The starting design is an 81-residue minibinder of two helices, set against meiotic nuclear division protein 1 from Saccharomyces. Both helices lie along a helical stretch of the target, and the first also meets the target's C-terminal tail.

Target: MIVKELVQQMIDEDGVISVEKCGNINIYWCFKNQTLQTLYDSSEKLKKQIQETESDIAISKRELEKTLETGRRKKFTVGQKSYSRDVLIEKRKKVQEEIKKKSTSLQKIESIRWDGAKIQENKQRVHLKKGQLEKITDNIEILVDYLYKKFFLQPEQIRKEFGIPEEFEELTDI

Starting design: MRELKKNIEELIEQAEQRMSNLEKIFKEAIKLIEKRLKSDDISEEERKELEELKKKIKKFFEDSMEDFRDVLRDLREILDS

Here is the predicted structure of the unmutated complex.
Amino acid sequence: MIVKELVQQMIDEDGVISVEKCGNINIYWCFKNQTLQTLYDSSEKLKKQIQETESDIAISKRELEKTLETGRRKKFTVGQKSYSRDVLIEKRKKVQEEIKKKSTSLQKIESIRWDGAKIQENKQRVHLKKGQLEKITDNIEILVDYLYKKFFLQPEQIRKEFGIPEEFEELTDI
Amino acid sequence: MRELKKNIEELIEQAEQRMSNLEKIFKEAIKLIEKRLKSDDISEEERKELEELKKKIKKFFEDSMEDFRDVLRDLREILDS
């Protein structure tokens, strides 16, 4: 072991040995009181840090207890039963899932508004209404023909004067 | 279902066009009758006949328009059901 390297390390890192120049010679000495003071200061610093940490822990525990009392441990009354927050969250999730399922089923039913029997019933109703429109159209044509003959109108004049085609187009097929 | 609803919509459009045409026919028919009624050479017998015709055409127009509206109402109800 090189004594010079060890002494230099004690000067540089530990602060245990003081160096002072006297002419061309370095004098090394150790201050016992300075070592004790360093240890005392480190001890007091650690004590202070421990006290601060213990205080922070107590504060954090108090805040956690307060949060538990006001939030997570609180029980809620629904009807005549008391439920915890976690149970109510799970119940809400299940109810929401059921609502979504039923809403999807309802939307599917609404998009198929007519079954096969309803389609046939409505087709018959539309045929009856088409027949009624044909009857009204026939009566209009009778009136137009009467006016044509009564007032001696030409067919082209009927188109211009009345603003109608010479012949009504057929109603759409059902 | 989709095809039948499209056909119903087309029938509604055709009926609405025929209602518009009937309204034009009625206006021109009344105009023709009133023009004849104001003629200097019209007999009292012809005047009575034209007044009665005007009343009949007016009733026919009103009844036909009501029938169109009833058919359209029923068709729209089917379409919306």
């Amino acid at each position: 072991m090189i004594v010079k390297e060890l002494v230099q390390q004690m000067i540089d890192e530990d602060g245990v040995i003081s160096v002072e120049k006297c002419g061309n010679i370095n004098i090394y000495w150790c201050f016992k009181n300075q070592t004790l003071q360093t240890l005392y200061d480190s001890s007091e610093k650690l004590k202070k840090q421990i006290q601060e940490t213990e205080s922070d822990i107590a504060i954090s525990k108090r805040e956690l207890e307060k949060t538990l009392e006001t939030g997570r441990r609180k029980k809620f009354t629904v009807g005549q039963k008391s439920y915890s927050r976690d149970v109510l969250i799970e119940k809400r999730k299940k109810v929401q899932e059921e609502i979504k399922k039923k809403s999807t089923s309802l939307q599917k039913i609404e998009s198929i508004r007519w079954d096969g029997a309803k389609i046939q019933e409505n087709k018959q109703r539309v045929h009856l209404k088409k027949g009624q429109l044909e009857k009204i159209t026939d009566n209009i044509e009778i009136l137009v023909d009467y006016l044509y003959k009564k007032f001696f109108l030409q067919p082209e004049q009927i188109r211009k004067e009345f603003g109608i085609p010479e012949e009504f187009e057929e109603l759409t097929d059902i | 279902m989709r095809e039948l609803k499209k056909n119903i919509e087309e029938l509604i459009e055709q009926a609405e066009q025929r209602m518009s045409n009937l309204e034009k026919i009625f206006k021109e028919a009344i105009k023709l009758i009133e023009k004849r009624l104001k003629s200097d050479d019209i007999s009292e017998e012809e005047r009575k006949e034209l007044e009665e015709l005007k009343k009949k055409i007016k009733k026919f127009f009103e009844d036909s328009m009501e029938d169109f509206r009833d058919v359209l109402r029923d068709l729209r109800e089917i379409l919306d059901s």

Every structure and outcome here comes from a structural model, so the effects are likely but unverified predictions. Mutations are always in the binder, and residues numbered above 100 belong to the target. Each variant is built on, and compared with, the best design so far, called the working design.

Met1 rests on the target's Arg113 and Trp114, Lys24 grazes Phe162, and Ile33 meets Phe151. Does M1I/K24I/I33Y bind less well than the starting design?

Prediction: Yes, far less well. Ile1 trades Arg113 for Ile119, Ile24 settles on Phe162, and Tyr33 keeps Phe151. These modest changes do not explain so large a drop.

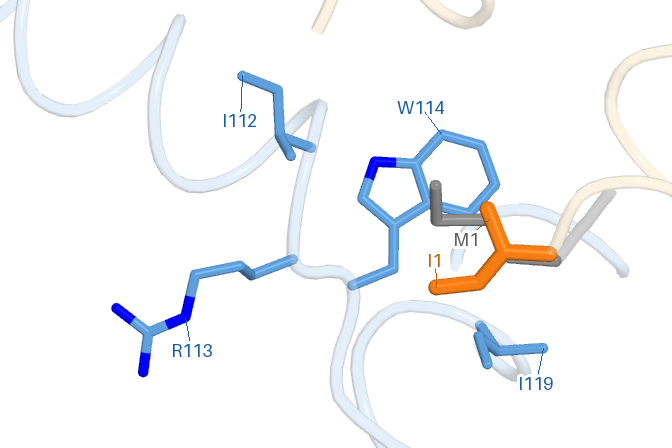
M1I near Arg113, Trp114 and Ile119, with the old binder overlaid on the new pose, the old side chain gray, the new one orange and target residues blue. Here and below, any dashes link polar atoms that lie close in one sampled model; some don't hold up in repeat predictions, and the text doesn't count them.

In the first helix, Leu22 touches Ile140; in the second, Asp67 touches Ile136. Would L22P/D67N make binding worse or better?

Prediction: Worse. Both contacts survive, but proline cannot donate a backbone hydrogen bond and probably strains the helix.

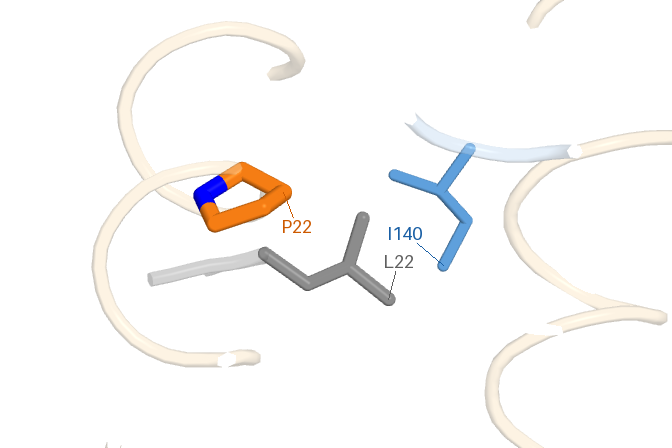
L22P beside the target's Ile140.

Gln14 hydrogen-bonds to the tail at Glu169, Glu170 and Thr172, while Leu50 skims Lys150. Is Q14E/L50D tolerated without loss of affinity?

Prediction: Yes, with affinity about unchanged. Glu14 bonds only to Thr172, and Asp50 forms a salt bridge with Lys150. Gain and loss may cancel, and the working design stays.

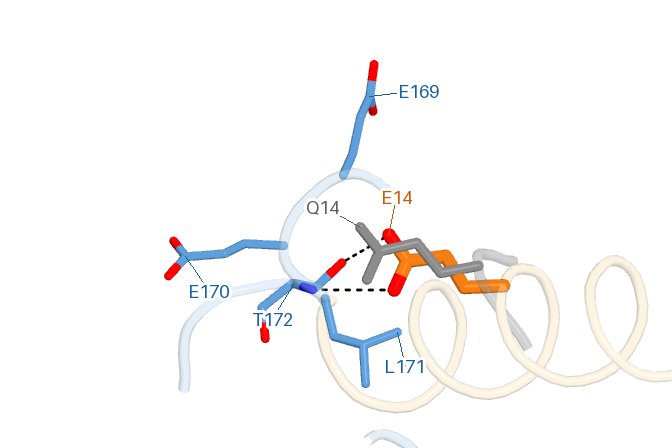
Q14E with target residues Glu169 through Thr172.

Arg18 hydrogen-bonds to Thr137 and the Glu169 backbone, Ile25 sits on Val144 and Ile164, and Glu77 has no steady partner. Does R18N/I25F/E77D weaken or strengthen the association?

Prediction: It weakens it. Phe25 reaches more hydrophobic residues, but the shorter Asn18 loses Thr137 and its contact with Leu171. Either that lost reach or crowding by the ring could be responsible.

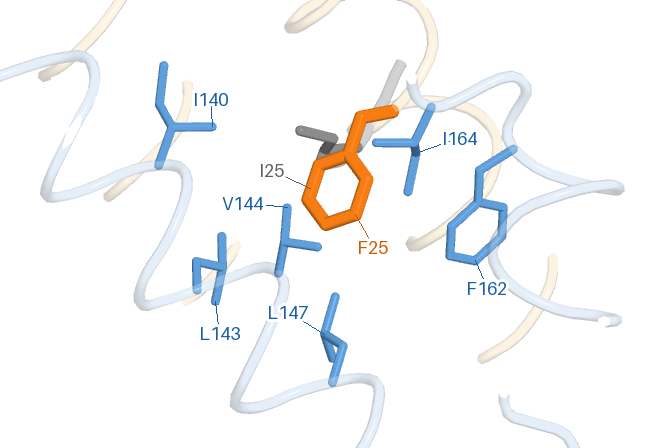
I25F among the target's Leu143, Val144, Leu147, Phe162 and Ile164.

Met1 lies against Arg113 and Trp114, and Val71, in the second helix, against Gln132 and Leu133. Does M1L/V71L leave binding intact?

Prediction: No, it impairs binding. Leu71 exchanges Gln132 for Lys129, and Leu1 gives up Arg113 for Ile119, as Ile1 did. That repetition hints that methionine fits better, though neither replacement is tested alone.

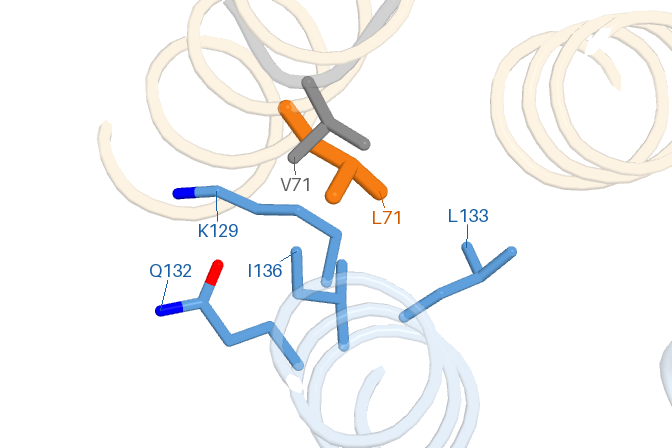
V71L with the target's Lys129, Gln132 and Leu133.

Leu11 touches Lys130, Leu171, Thr172 and Ile174, and Ile25 touches Val144 and Ile164. How does L11I/I25L affect the thermodynamic favorability of binding?

Prediction: It goes up. Ile11 keeps only Leu171 and Thr172, but Leu25 adds Ile140, Leu143 and Phe162. Leucine plausibly fills this hydrophobic patch better, although the two mutations share the credit. This becomes the working design.

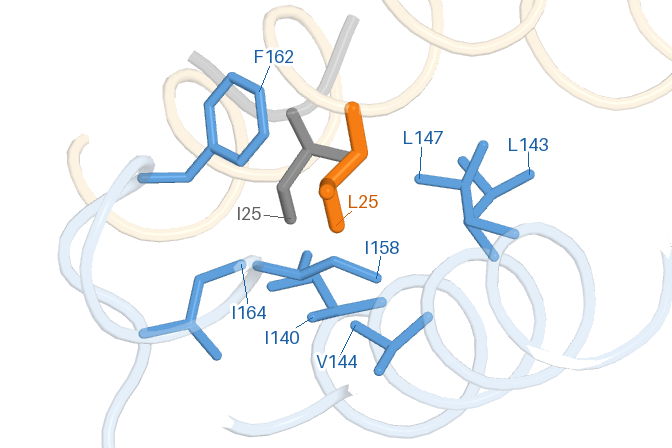
I25L among the target's Ile140, Leu143, Val144, Phe162 and Ile164.

Lys5 leans on Trp114, and Asp74 makes a salt bridge with Lys129. Does K5Y/D74W bind less well than the working design?

Prediction: Yes, less well. Tyr5 finds no stable contact. Trp74 lies on Arg125 and Lys129 without the charge pairing, and its bulk may explain why the binder's Ile78 loses Arg125 and Val126.

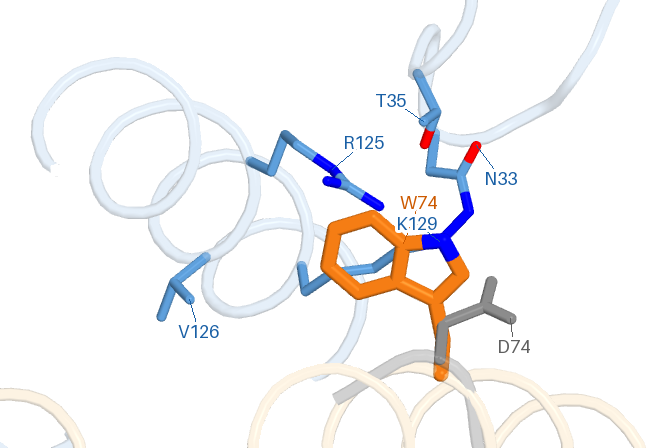
D74W near the target's Arg125, Val126 and Lys129.

Leu4 contacts Trp114, Lys123 and Ile174, while Asp74 pairs with Lys129. Would L4I/D74G make binding worse or better?

Prediction: Neither, so it is not kept. Ile4 retains only Ile174, and Gly74 hardly reaches the target. The binder's Asp70 takes over the salt bridge to Lys129, which may compensate.

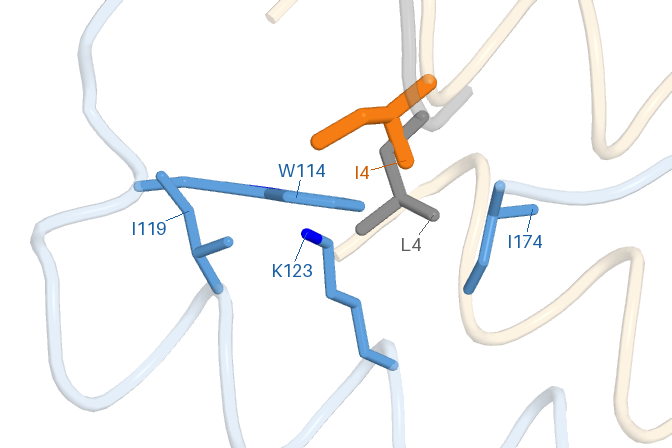
L4I with the target's Trp114, Lys123 and Ile174.

Asn7 touches Thr172 and bonds to the Asp173 backbone, Asn21 meets Ile164, and Leu32 covers Phe151 and Leu153. Is N7F/N21F/L32K tolerated without loss of affinity?

Prediction: No, affinity is lost. Phe7 and Phe21 both gain hydrophobic contacts, but Lys32 leaves Phe151. A charge on that nonpolar patch is a plausible cause, as is the bulk at position 21.

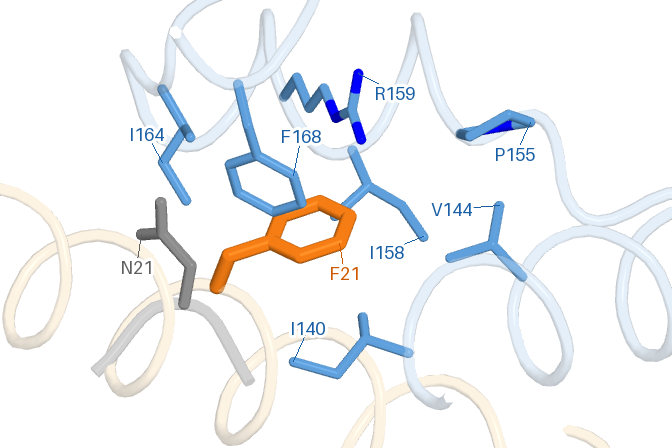
N21F near the target's Ile140, Ile164 and Phe168.

Gln14 now bonds to Thr172, while Arg18 spans Ile136, Thr137, Phe168 and Leu171 and bonds to the Glu169 backbone. Does Q14T/R18F weaken or strengthen the association?

Prediction: It weakens it. Both new side chains still touch Leu171, but the hydrogen bonds to the tail disappear. Nonpolar contact apparently cannot replace them.

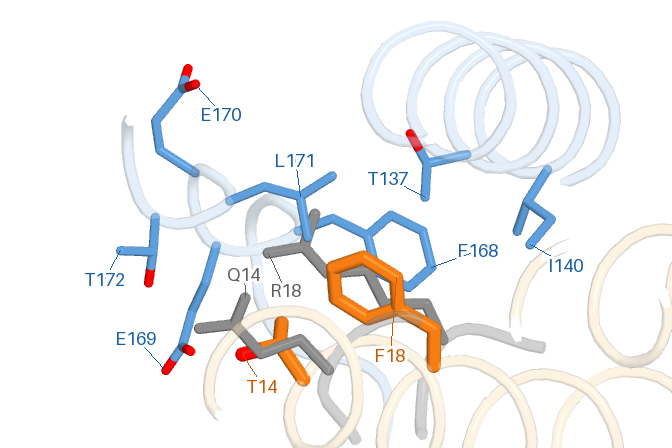
Q14T/R18F with the target's Thr137, Phe168, Glu169, Leu171 and Thr172.

Glu10 bonds to Thr172, Ile33 touches Phe151, and Leu75 rests on Val126 and Lys129. Does E10M/I33A/L75K leave binding intact?

Prediction: No, it impairs binding. Met10 and Ala33 only brush the target, Lys75 has no lasting contact, and the binder shifts position. Lysine probably suits neither the nonpolar Val126 nor the positive Lys129.

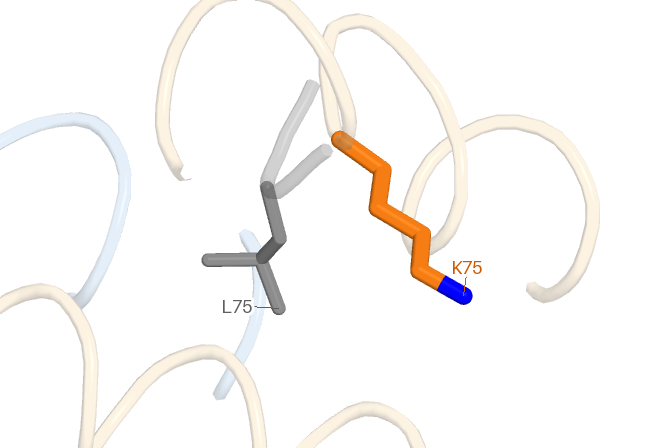
L75K, with the old binder overlaid on the new pose and no target residue near enough to draw.

Leu22 meets Asn139, Ile140 and Leu143; Val71 meets Lys129, Gln132 and Leu133; Asp74 pairs with Lys129. How does L22F/V71M/D74T affect the favorability of binding?

Prediction: It is essentially unaffected. Phe22 and Met71 keep the same partners, and Thr74 touches Lys129 without a salt bridge, again suggesting that Asp74 is dispensable. The variant is set aside.

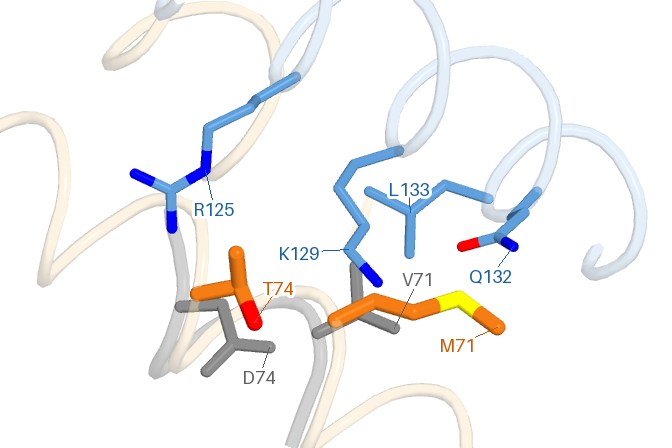
V71M/D74T with the target's Arg125, Lys129, Gln132 and Leu133.

Ile11 sits on Leu171 and Thr172, and Arg18 links the target's helix to its tail. Does I11L/R18M bind less well than the working design?

Prediction: Yes, less well. The restored Leu11 keeps both partners, whereas Met18 loses Ile136, Thr137 and the bond to Glu169. Arginine's polar tip seems to matter, although undoing L11I may contribute.

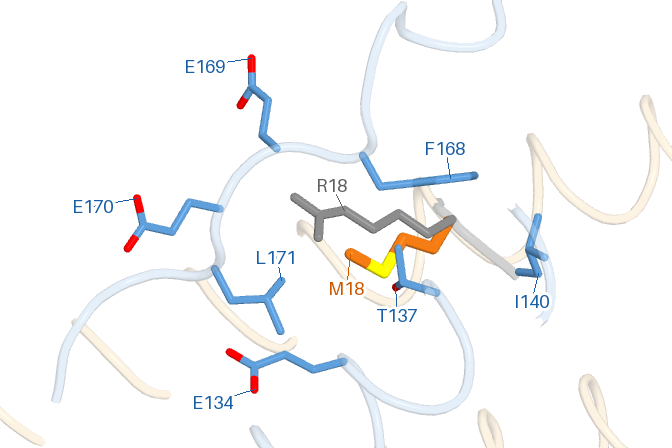
R18M near the target's Thr137, Phe168, Glu169 and Leu171.

Asn7 holds the tail at Thr172 and Asp173, Phe60 touches Asn139 and Ile142, and Val71 touches Lys129, Gln132 and Leu133. Would N7F/F60M/V71I make binding worse or better?

Prediction: Better, and this becomes the working design. Phe7 contacts Val126 and all of Leu171 through Ile174, Met60 adds Leu143, and Ile71 keeps the same neighbors. Broader hydrophobic packing is the likely reason, though no mutation is isolated. Phe7's earlier setback may therefore have come from its companions.

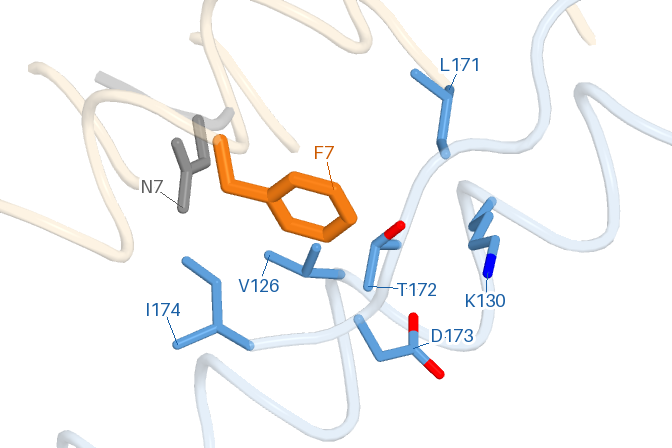
N7F with the target's Val126 and Leu171 through Ile174.

Arg18 bonds to Thr137 and the Glu169 backbone, Asp70 to Lys129 and Gln132, and Glu77 now pairs with Arg125. Is R18T/D70E/E77Q tolerated without loss of affinity?

Prediction: No, affinity falls sharply. Thr18 and Gln77 scarcely reach the target, and Glu70 has no steady partner. Losing polar anchors on both helices at once probably accounts for the size of the drop.

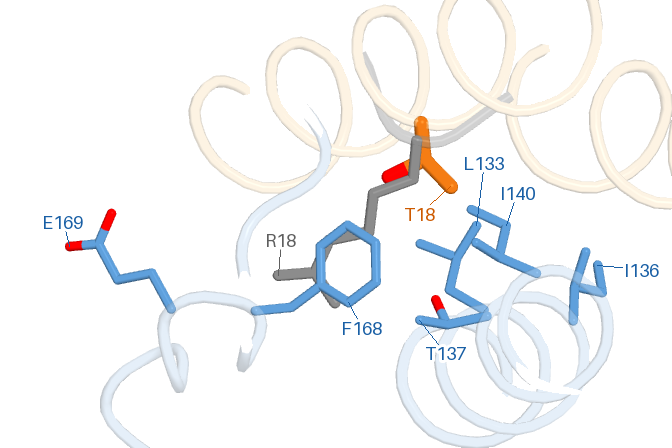
R18T near the target's Thr137, Ile140, Phe168 and Glu169.

Phe7 lies between Val126 and the tail, Arg69 makes no regular contact, and Ile78 touches Trp114, Asn122 and Arg125. Does F7L/R69D/I78V weaken or strengthen the association?

Prediction: It does neither, and is not carried forward. Leu7 keeps Val126, Thr172 and Ile174, Asp69 stays unengaged, and Val78 retains all three partners. An aromatic ring seems optional at position 7.

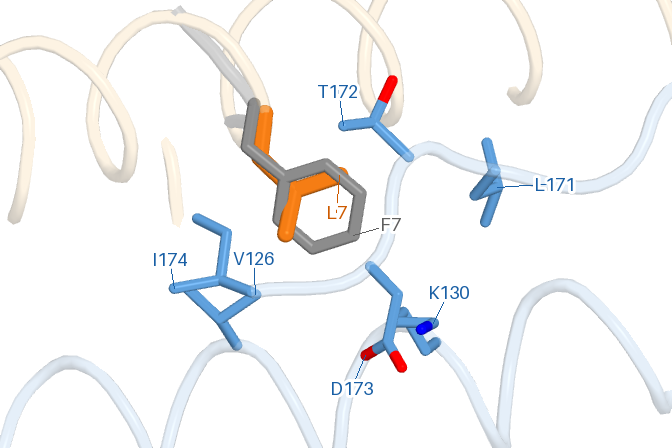
F7L with the target's Val126 and Leu171 through Ile174.

Leu4 contacts Trp114, Asn122, Lys123, Val126 and Ile174, Leu22 meets Asn139 and Ile140, and Glu77 pairs with Arg125. Does L4V/L22Y/E77V leave binding intact?

Prediction: No, it impairs binding. Tyr22 adds Leu143, but the shorter Val4 loses Asn122 and Val126, and Val77 drops the salt bridge. Those losses probably outweigh the gain.

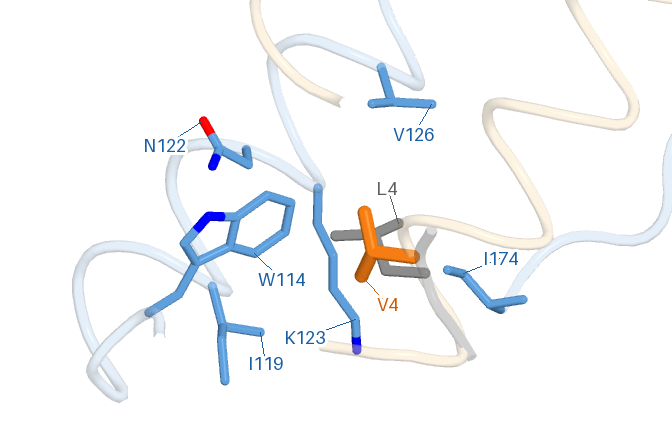
L4V among the target's Trp114, Asn122, Lys123, Val126 and Ile174.

The best design overall is N7F/L11I/I25L/F60M/V71I, predicted to bind better than the start and with a confidently modelled interface.

Final design: MRELKKFIEEIIEQAEQRMSNLEKLFKEAIKLIEKRLKSDDISEEERKELEELKKKIKKMFEDSMEDFRDILRDLREILDS

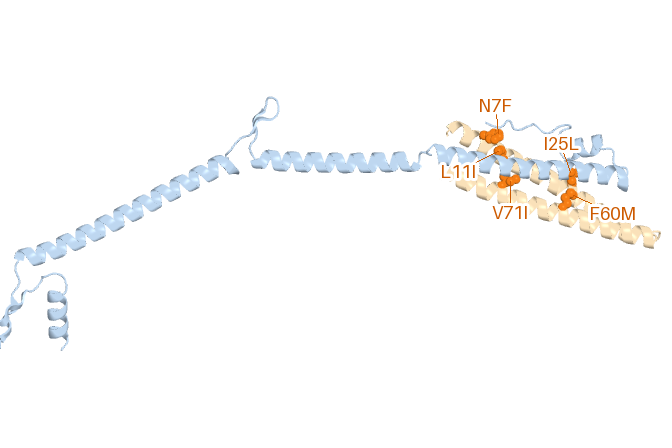
The final complex, with the target pale blue, the binder pale orange and the side chains that differ from the start as orange spheres.

For this target, the predictions favor hydrophobic side chains along both binder helices: phenylalanine or leucine at position 7 between Val126 and the tail, leucine at 25 in the patch around Val144 and Phe162, and nonpolar residues at 32 and 33 against Phe151. Ile11, Met60 and Ile71 arrive in improved variants, and Met1 and Leu75 look worth keeping.

They also favor Arg18, which ties Thr137 to the tail; every variant replacing it fares worse. Acidic residues at 70 and 77 complement Lys129 and Arg125, with aspartate apparently the better fit at 70, while position 74 accepts small neutral residues. The changes to avoid appear to be proline within a helix, lysine on hydrophobic patches and tryptophan at 74. Because mutations always come in groups, each of these preferences remains an inference.